Testing a nanobody against L-carnitine dehydrogenase, one replacement at a time

The target is L-carnitine dehydrogenase from Pseudomonas, and the chain used here may be only one domain of it: MNNLLMTFETPIIEDWIDYNGHLRDAFYFLLFSYATDALMDKIGLDEKSRAISGHTLYTLEAHINYLLEAKLDDVVQVRTQLIDRDYKRLHIVHHLYRPEASQLLAASEQLLMNIDQRAGRSAPFAAQSEQQVNDLYNLHQGLARPEWCSRKIQIRK
The binder is a nanobody, numbered like the target by simple position along the chain, and it starts as: EVQLVESGGGQVETGGSLRLSCQASGSTSTIVRMAWFRQRPGKEREFVATIINSNGITTYGSSVKGRFTISRDNAKSTVYLQMNSLKPEDTAVYYCYAAAFYGSSWGQGTQVTVSS

Predicted structure:
Amino acid sequence: MNNLLMTFETPIIEDWIDYNGHLRDAFYFLLFSYATDALMDKIGLDEKSRAISGHTLYTLEAHINYLLEAKLDDVVQVRTQLIDRDYKRLHIVHHLYRPEASQLLAASEQLLMNIDQRAGRSAPFAAQSEQQVNDLYNLHQGLARPEWCSRKIQIRK
Amino acid sequence: EVQLVESGGGQVETGGSLRLSCQASGSTSTIVRMAWFRQRPGKEREFVATIINSNGITTYGSSVKGRFTISRDNAKSTVYLQMNSLKPEDTAVYYCYAAAFYGSSWGQGTQVTVSS
């Protein structure tokens, strides 16, 4: 359970609060975007490594399930699970928790792509990144698939 | 495992300035962000400022915005808190905090006292 990568942690700040006193929907994604930056650092796509390789990571698709509200001063964590990968792509879920109460607030299933910025196209992970991605996958592959994977947007009847 | 050591606390008059330092050691490559919190007398610990390790973006608590500045020196694994225009209500123990991939760490704290 706690093998998930803690990719972000923050109190909810006043700038992110809507007129109802709740974390605004767009800022859930901001927290997940910061979490993706930390994931990049973990998998050999930190600033120095990107300067050397010319590679970066683009988000191609994202789906968010909003489950519970967050309020000013709540401390929240993002924990990231690597669901699958191949030679140039990651399938992940970011989970936003309020850890004090063990509450899941939101989950975002995402598809990410390694990009060679110099060539202007997708490319295989560089060797260092490939190794880090495989190591992370080995830690996560035995974990339960999150409930919020593969959800369709629809009105359920 | 990340260890954090704060320094730079002390006594200063209202309107004065102080600069706190926090040096991280151990598994510093696992750090996601660093932050300062404070505990004022009789109050719960509260957020002061944070800096995201990957991109350097900073965020501030409303009571210190415009007066305090967080910054970092990645080569030294050190973050700083520049505190300007200090007020008596800024009197607190200031704690350095690091969130890392598999856990978090707190410093032991450094006392800041702002006299009238």
């Amino acid at each position: 359970m706690n093998n998930l990568l803690m990719t972000f942690e923050t109190p909810i700040i006043e700038d992110w609060i809507d007129y109802n006193g709740h974390l605004r929907d767009a800022f859930y994604f901001l927290l997940f975007s910061y979490a993706t930056d930390a994931l990049m650092d973990k998998i050999g796509l930190d600033e120095k490594s990107r300067a050397i390789s010319g590679h970066t990571l683009y988000t191609l698709e994202a789906h968010i399930n909003y489950l519970l509200e967050a309020k000013l001063d709540d401390v929240v964590q993002v924990r990231t699970q690597l669901i699958d990968r191949d030679y140039k792509r990651l399938h992940i879920v970011h989970h936003l928790y309020r850890p004090e109460a063990s509450q899941l607030l939101a989950a975002s299933e995402q598809l990410l792509m390694n990009i060679d910025q110099r060539a202007g196209r997708s490319a295989p992970f560089a060797a260092q990144s490939e190794q880090q991605v495989n190591d992370l996958y080995n830690l996560h592959q035995g974990l339960a698939r999150p409930e919020w994977c593969s959800r369709k947007i629809q009105i359920r009847k | 495992e990340v260890q954090l050591v704060e320094s730079g606390g002390g006594q200063v008059e209202t309107g004065g300035s102080l600069r706190l330092s926090c040096q991280a050691s151990g598994s510093t490559s696992t750090i996601v962000r660093m932050a300062w919190f404070r505990q004022r007398p009789g109050k719960e610990r509260e957020f002061v400022a944070t800096i995201i390790n990957s991109n350097g973006i900073t965020t501030y608590g409303s009571s210190v915005k415009g007066r305090f500045t967080i910054s970092r020196d990645n080569a030294k694994s050190t973050v700083y808190l520049q505190m300007n225009s200090l007020k008596p209500e800024d009197t607190a123990v200031y704690y350095c905090y690091a969130a890392a991939f598999y856990g978090s760490s707190w410093g032991q704290g450094t006392q800041v006292t702002v006299s009238s």

Everything below is computed, not measured: the complexes are predicted structures, and each variant is judged by how good its predicted interface looks.

Phe101 sits in the nanobody's CDR3 loop. Its ring lies against the target's Leu5, Ala38 and Lys42, while its backbone hydrogen-bonds with the backbone of Met6. Assuming the variant with phenylalanine 101 to tyrosine were built, would it beat the starting design, our first running best, at binding the target?

Prediction: Probably not; they'd be about even, so the running best stays as it is. Tyr101 keeps every contact and adds side-chain hydrogen bonds to the backbone of Ala38 and Lys42. The likely reason for no net gain is that the added hydroxyl must give up water to make those bonds, which can cancel their benefit.

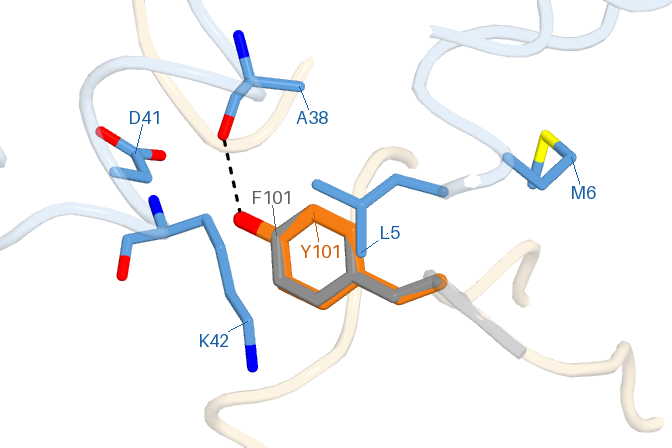
Close-up of phenylalanine 101 to tyrosine, with the old side chain in gray, the new one in orange and the target's Leu5, Met6, Ala38, Asp41 and Lys42 in blue. Throughout, dashed lines are the polar contacts of just the one model drawn; the description keeps to bonds found in a majority of the models.

Ser54 is in CDR2, resting against the target's Asp37 without hydrogen-bonding to it. What is the verdict on serine 54 to alanine?

Prediction: Beneficial. This variant ranks better and becomes the running best, so Ala54 is carried forward. Alanine touches Asp37 much as serine did, so the contacts alone don't explain the gain. One possible reason is that serine's hydroxyl was crowded against the target without a bonding partner there, and alanine removes it.

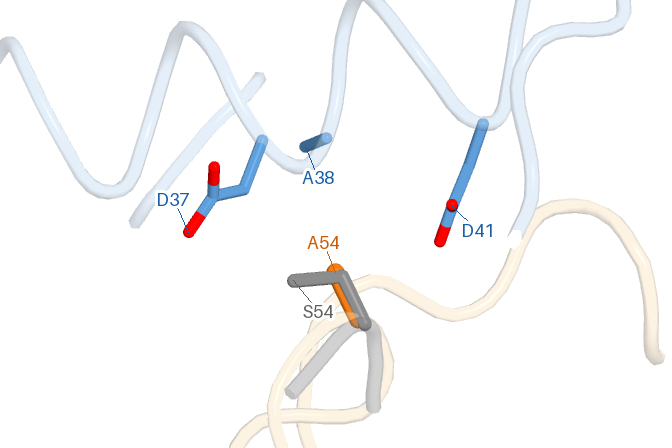
Close-up of serine 54 to alanine, with the target's Asp37, Ala38 and Asp41.

Tyr102, next to Phe101 in CDR3, packs against the target's Leu5. What verdict would you give tyrosine 102 to phenylalanine, which removes only a hydroxyl, for binding the target?

Prediction: Unfavourable; binding goes down, and by a large margin. The running best is kept. Phe102 still covers Leu5 and even reaches Leu139, so the contacts don't explain the drop. All that can be said is that the hydroxyl seems to matter here, in a way the modelled contacts do not reveal.

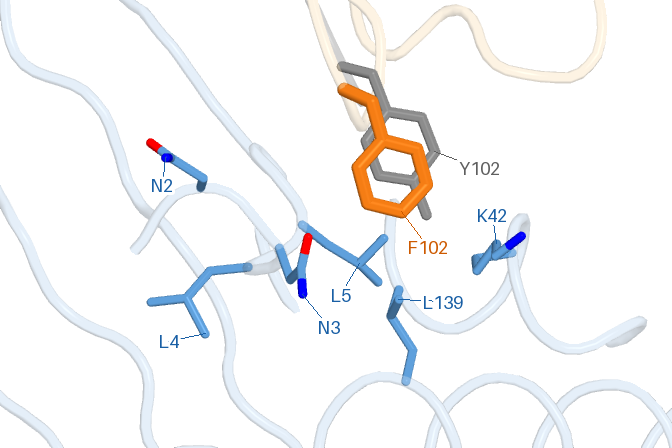
Close-up of tyrosine 102 to phenylalanine, with the target's Asn2, Asn3, Leu4, Leu5, Lys42 and Leu139.

The same tyrosine, still packed on Leu5, can also be exchanged for something much smaller. How does tyrosine 102 to valine alter the interaction between the nanobody and the target?

Prediction: The interaction is diminished, and the running best is unchanged. Val102 has no lasting contact with the target. The probable reason is size: valine lacks the reach of tyrosine's ring, so Leu5 loses its cover from this position.

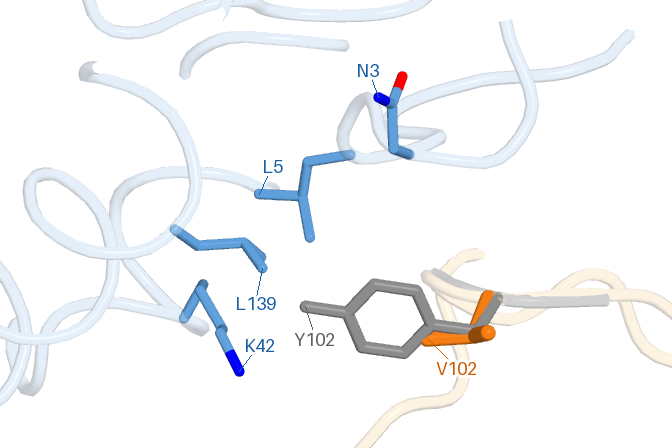
Close-up of tyrosine 102 to valine, with the target's Asn3, Leu5, Lys42 and Leu139.

Arg33 belongs to CDR1. In the running best its side chain lies on the target's Glu9, hydrogen-bonds to that residue's backbone and forms a salt bridge with its acidic group. After arginine 33 to tyrosine, does the nanobody bind the target more or less avidly?

Prediction: Less avidly, it seems, so Arg33 stays. Tyr33 still hydrogen-bonds to the backbone of Glu9 and adds a bond to its side chain, but the salt bridge is gone. Nearby, the binder's Val32 moves from Phe8 to Met6. The bulky ring may simply fit poorly here; whether the lost charge matters as well, this variant can't say.

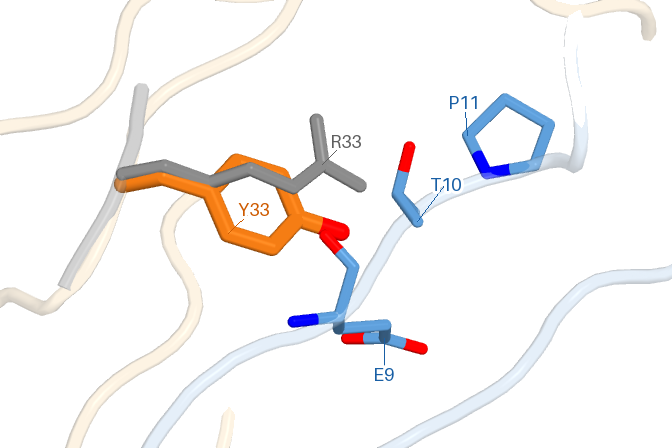
Close-up of arginine 33 to tyrosine, with the target's Glu9, Thr10 and Pro11.

Val32, also in CDR1, is a small greasy residue nestled among the target's Thr7, Phe8 and Ala38. Assuming the variant with valine 32 to methionine were built, would it beat the running best?

Prediction: Probably not; it would fall far short, and the running best stands. The model can't place Met32 with any confidence, so its contacts can't be read. Methionine is as greasy as valine but longer and more flexible, and a likely reason is that it doesn't settle in a space that suits a compact side chain.

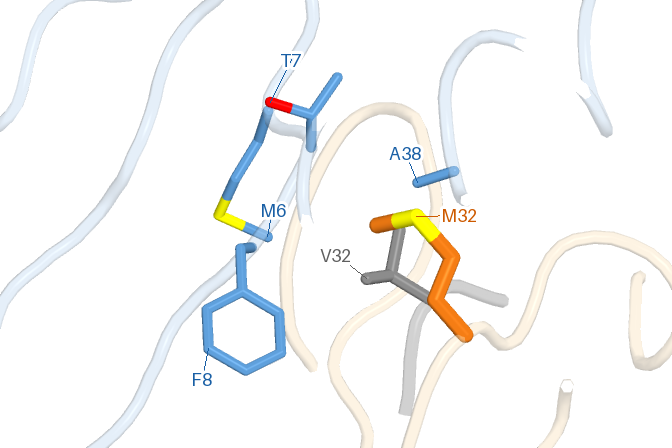
Close-up of valine 32 to methionine, with the target's Met6, Thr7, Phe8 and Ala38.

Back in CDR2, Ala54 now makes a modest contact with the target's Asp37. What is the verdict on alanine 54 to tyrosine, a much larger side chain?

Prediction: Strongly detrimental; the running best keeps its alanine. Tyr54 reaches further, touching Asp37 and Asp41 and hydrogen-bonding to the target's Arg50. Meanwhile the binder's neighbouring Asn55 loses its hydrogen bond to Asp37. The ring's bulk probably pushes this part of the loop out of place, at a cost the new contacts don't repay.

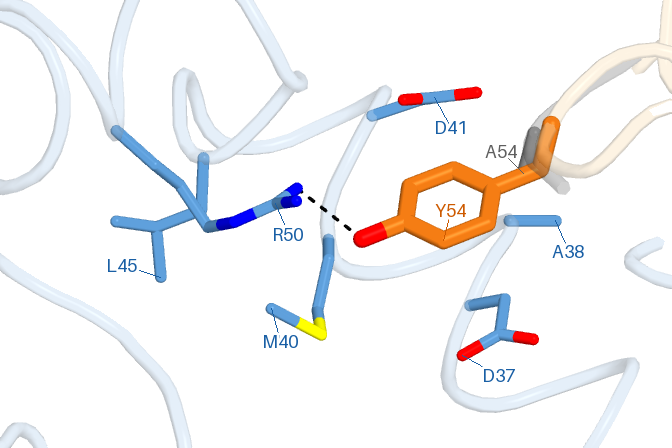
Close-up of alanine 54 to tyrosine, with the target's Asp37, Ala38, Met40, Asp41, Leu45 and Arg50.

Proline is closer to alanine in size, but its side chain closes back on the backbone. With Ala54 still resting on Asp37, what verdict would you give alanine 54 to proline for binding the target?

Prediction: Unfavourable; binding goes down sharply, and the running best doesn't change. Pro54 keeps the touch on Asp37, but its surroundings shift. Asn55 trades its hydrogen bond to Asp37 for packing on Tyr34, Val32 moves from Phe8 to Met6, and Phe101 leaves Ala38. Proline's rigidity is a plausible cause, since it limits the shapes the loop can take.

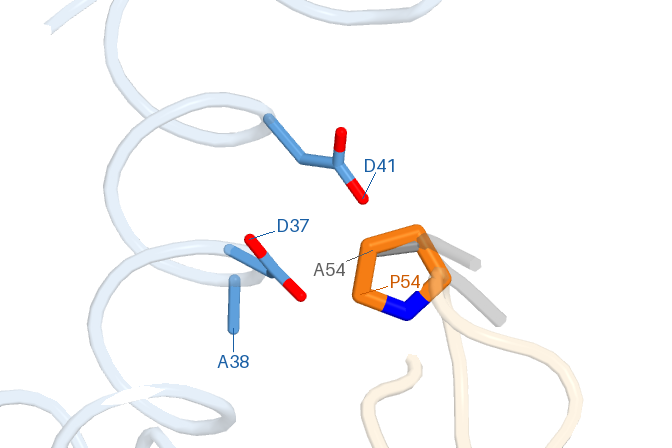
Close-up of alanine 54 to proline, with the target's Asp37, Ala38 and Asp41.

Phe101 comes up again, lying on Leu5, Ala38 and Lys42 with its backbone bonded to that of Met6. How does phenylalanine 101 to tryptophan, a larger aromatic, alter the interaction?

Prediction: The interaction is diminished, and Phe101 is retained. Trp101 holds on to Leu5, Lys42 and the backbone bond with Met6 but no longer packs on Ala38. The larger ring system probably doesn't fit as closely against that small residue.

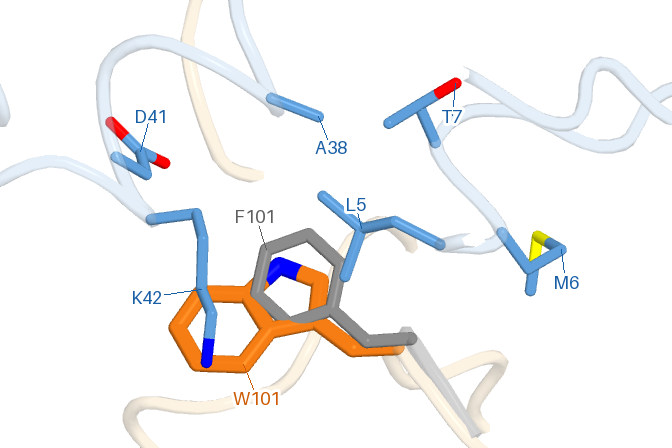
Close-up of phenylalanine 101 to tryptophan, with the target's Leu5, Met6, Thr7, Ala38, Asp41 and Lys42.

Asn53 in CDR2 sits at the margin, with only a glancing contact with the target's Asp41. After asparagine 53 to tyrosine, does the nanobody bind more or less avidly?

Prediction: Much less avidly, it seems; the running best is untouched. Tyr53 finds no lasting contact on the target. The lost contact was so slight that it can't account for a drop this large. The bulky ring may disturb the loop itself, though the contacts don't show it.

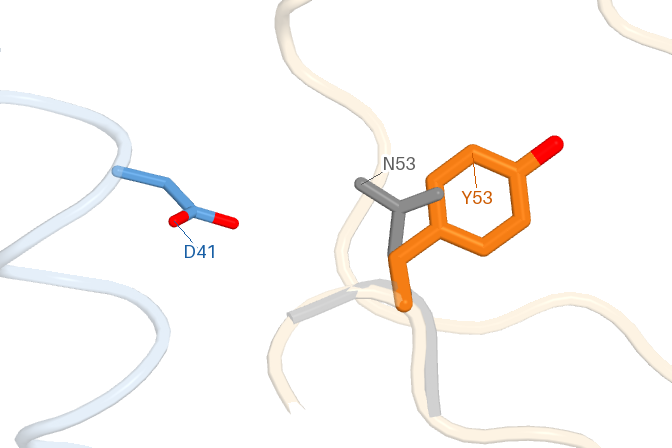
Close-up of asparagine 53 to tyrosine, with the target's Asp41.

Position 54 faces acidic residues: Ala54 touches Asp37, and Asp41 is close by. Assuming the variant with alanine 54 to arginine were built, bringing a positive charge to that patch, would it beat the running best?

Prediction: Probably not; it would fall well short, so alanine remains. Arg54 does form salt bridges with Asp37 and Asp41, hydrogen-bonds to the backbone of Asp37 and packs on Met40. But Asn55 again loses its bond to Asp37, and the new charge sits near the target's own positive Arg50. Opposite charges seem unable to make up for a long side chain where there is little room.

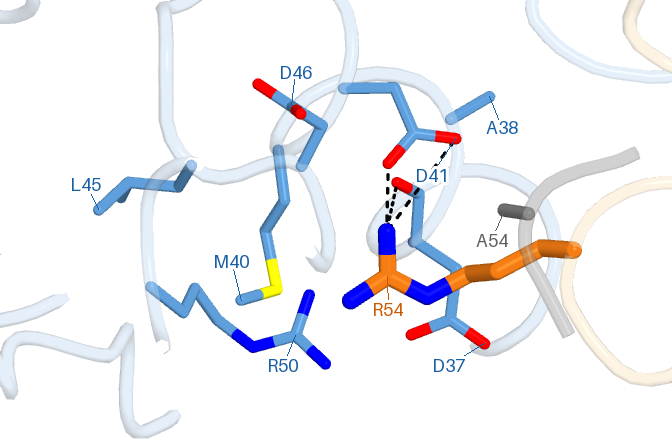
Close-up of alanine 54 to arginine, with the target's Asp37, Ala38, Met40, Asp41, Leu45, Asp46 and Arg50.

Phe101 still anchors CDR3 through Leu5, Ala38, Lys42 and the backbone of Met6. What is the verdict on phenylalanine 101 to methionine, which stays greasy but gives up the ring?

Prediction: Detrimental, and heavily so; phenylalanine stays in the running best. Met101 keeps Ala38 and Lys42 but loses Leu5 and the backbone hydrogen bond with Met6. The binder's Ala99 picks up a contact with Glu9. The likely reason is that a flexible chain can't hold this spot as a flat, rigid ring does.

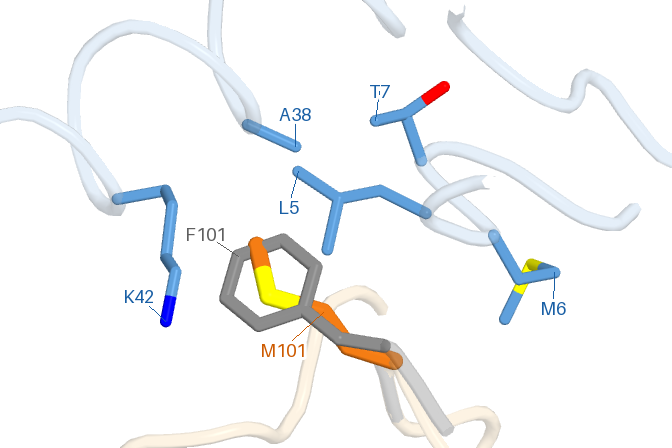
Close-up of phenylalanine 101 to methionine, with the target's Leu5, Met6, Thr7, Ala38 and Lys42.

Threonine has nearly the shape of valine, with a hydroxyl in place of a methyl group. Given that Val32 packs on Thr7, Phe8 and Ala38, what verdict would you give valine 32 to threonine?

Prediction: Unfavourable; binding goes down by a wide margin, and Val32 is kept. Thr32 touches only Ala38, losing Thr7 and Phe8. As the two side chains are so alike in size, polarity is the probable culprit: a hydroxyl is poorly suited to a greasy contact.

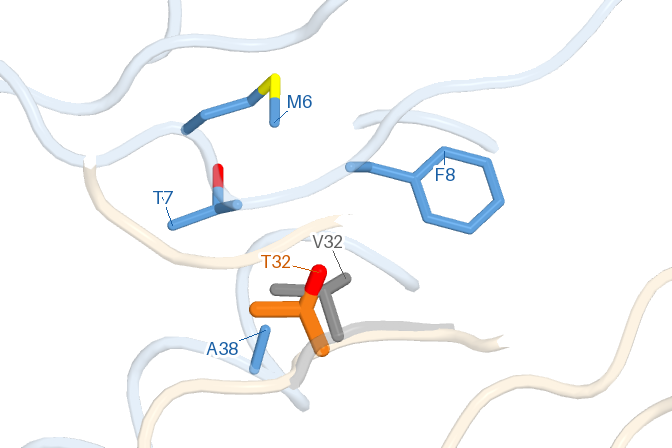
Close-up of valine 32 to threonine, with the target's Met6, Thr7, Phe8 and Ala38.

Arg33 still holds Glu9 by packing, by a hydrogen bond to its backbone and by a salt bridge. How does arginine 33 to asparagine, shorter and uncharged, alter the interaction?

Prediction: The interaction is greatly enhanced. This variant becomes the running best, so Asn33 now joins Ala54. Asn33 gives up the salt bridge, keeps the hydrogen bond to the backbone of Glu9 and packs on Phe8. Around it, Val32 moves from Phe8 to Met6, Phe47 gains Ile13 and Thr59 gains Trp16. A plausible reading is that a compact polar side chain keeps the useful bond while letting its neighbours sit closer to the target.

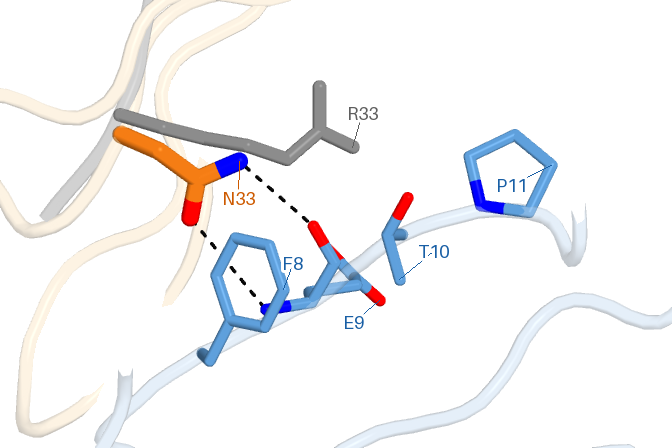
Close-up of arginine 33 to asparagine, with the target's Phe8, Glu9, Thr10 and Pro11.

With Asn33 in place, a replacement seen earlier can be tried in new surroundings. Ala54 still packs on Asp37. After alanine 54 to proline, does the nanobody bind more or less avidly?

Prediction: Far less avidly, it seems, and the running best holds. Pro54 touches Asp37 and Asp41, while Val32 loses Met6 and Thr59 loses Trp16. This time Asn55 shows no loss of its bond to Asp37, so that loss can't be the whole story for proline. Its stiffness remains the simplest explanation in both backgrounds.

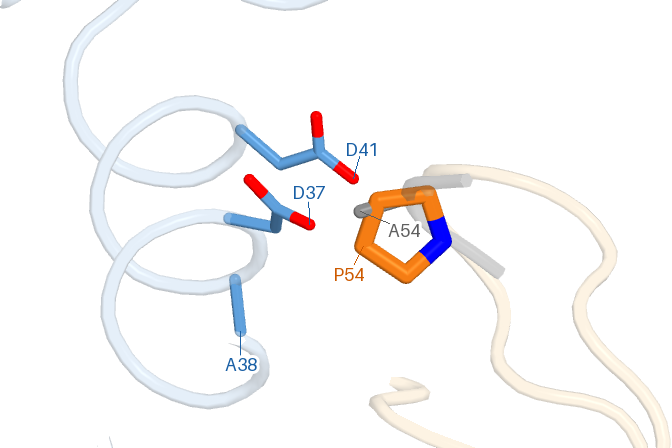
Close-up of alanine 54 to proline in the newer running best, with the target's Asp37, Ala38 and Asp41.

Thr59, at the far end of CDR2, packs on the target's Ile13 and Trp16. Assuming the variant with threonine 59 to serine were built, would it beat the running best?

Prediction: Probably not; they'd be about even, and threonine is kept. Ser59 has only faint contact with Ile13 and Trp16, as expected after losing a methyl group. That binding looks unchanged suggests this contact contributes little.

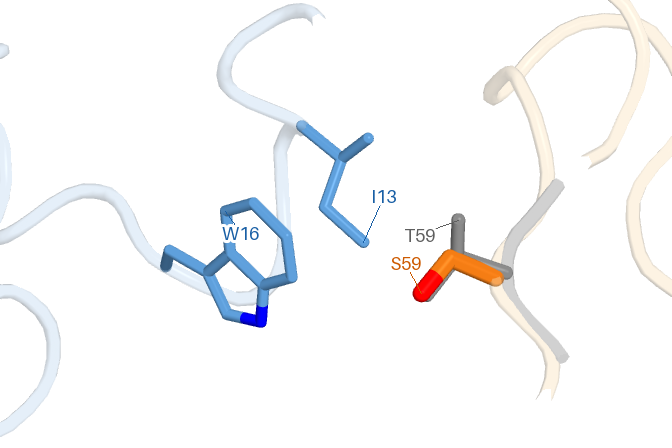
Close-up of threonine 59 to serine, with the target's Ile13 and Trp16.

Val32 now packs on Met6, Thr7 and Ala38. What is the verdict on valine 32 to leucine, just one carbon larger and equally greasy?

Prediction: Severely detrimental; valine stays. Leu32 keeps Met6 and Thr7 but loses Ala38. Its neighbours slip too, with Asn33 leaving Phe8 and Thr59 leaving Trp16. Even that small increase in size appears to upset a close fit.

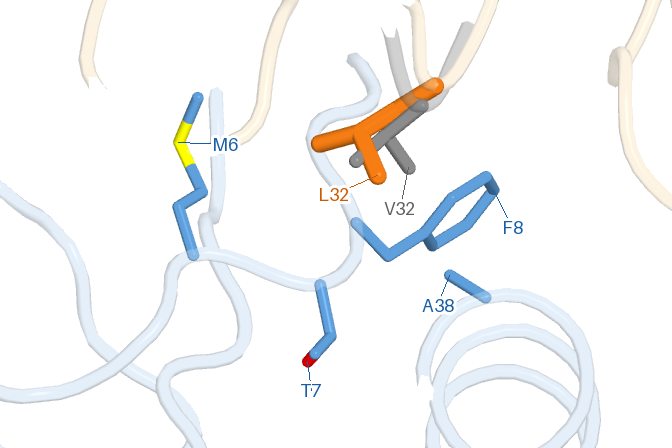
Close-up of valine 32 to leucine, with the target's Met6, Thr7, Phe8 and Ala38.

Asn55 in CDR2 hydrogen-bonds to Asp37. What verdict would you give asparagine 55 to lysine, which offers that acid a full positive charge?

Prediction: Unfavourable; binding goes down, and asparagine remains. Lys55 packs on Asp37 and forms a salt bridge with it, while Thr59 loses Trp16. That side loss probably matters little, given the serine variant at 59. More likely, the long, flexible lysine pays more to be held still and stripped of water than its salt bridge returns.

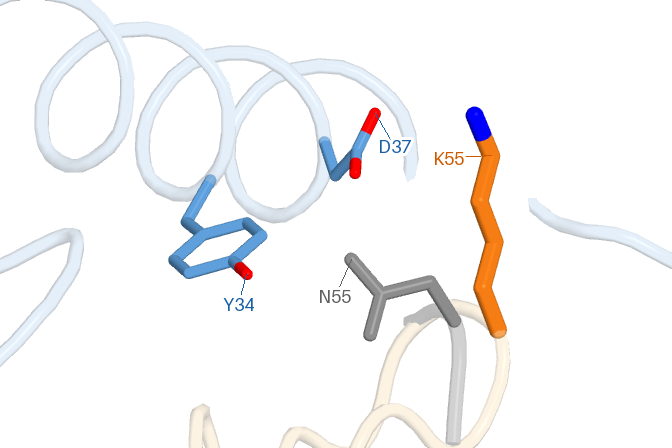
Close-up of asparagine 55 to lysine, with the target's Tyr34 and Asp37.

The overall best is therefore the starting nanobody with serine 54 to alanine and arginine 33 to asparagine, predicted to be far better than the start: EVQLVESGGGQVETGGSLRLSCQASGSTSTIVNMAWFRQRPGKEREFVATIINANGITTYGSSVKGRFTISRDNAKSTVYLQMNSLKPEDTAVYYCYAAAFYGSSWGQGTQVTVSS

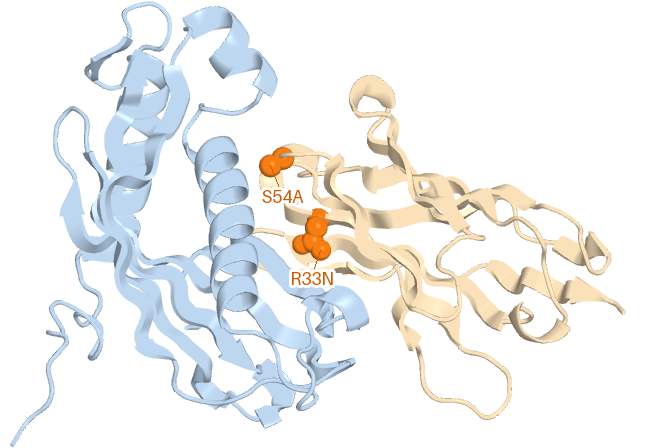
The whole final complex, with the target in pale blue, the binder in pale orange and the side chains that differ from the start, Asn33 and Ala54, as orange spheres.

What does this target want from a binder? The predictions favor a close, mostly greasy fit on the strand around Leu5 to Phe8 and the neighbouring helix at Ala38, with a few well-placed polar contacts at Glu9 and Asp37. At position 32, keep valine: longer methionine and leucine and polar threonine all look far worse. At 101, use a single aromatic ring; phenylalanine and tyrosine look equal, tryptophan worse and methionine far worse. At 102, keep tyrosine, since neither a bare ring nor a small valine replaces it, although the role of its hydroxyl is unexplained.

Position 33 favors compact, polar asparagine over arginine, and arginine over tyrosine. Position 54 wants to be small and unconstrained: alanine beats serine, while tyrosine, arginine and proline all fare badly. Asparagine suits 55 better than lysine, and 53 does not welcome tyrosine, though each of those rests on a single variant. Position 59 accepts threonine or serine.

Other binder residues also line the modelled interface: Ile52 and Ile57 against Tyr34, Phe47 on Pro11 and Ile13, Lys65 paired with Asp15, and Tyr97 on Glu9. None was varied, so their importance is untested. The main thing to avoid is chasing the target's acids with long, charged side chains at 54 or 55. There the predicted salt bridges form, and predicted binding still falls.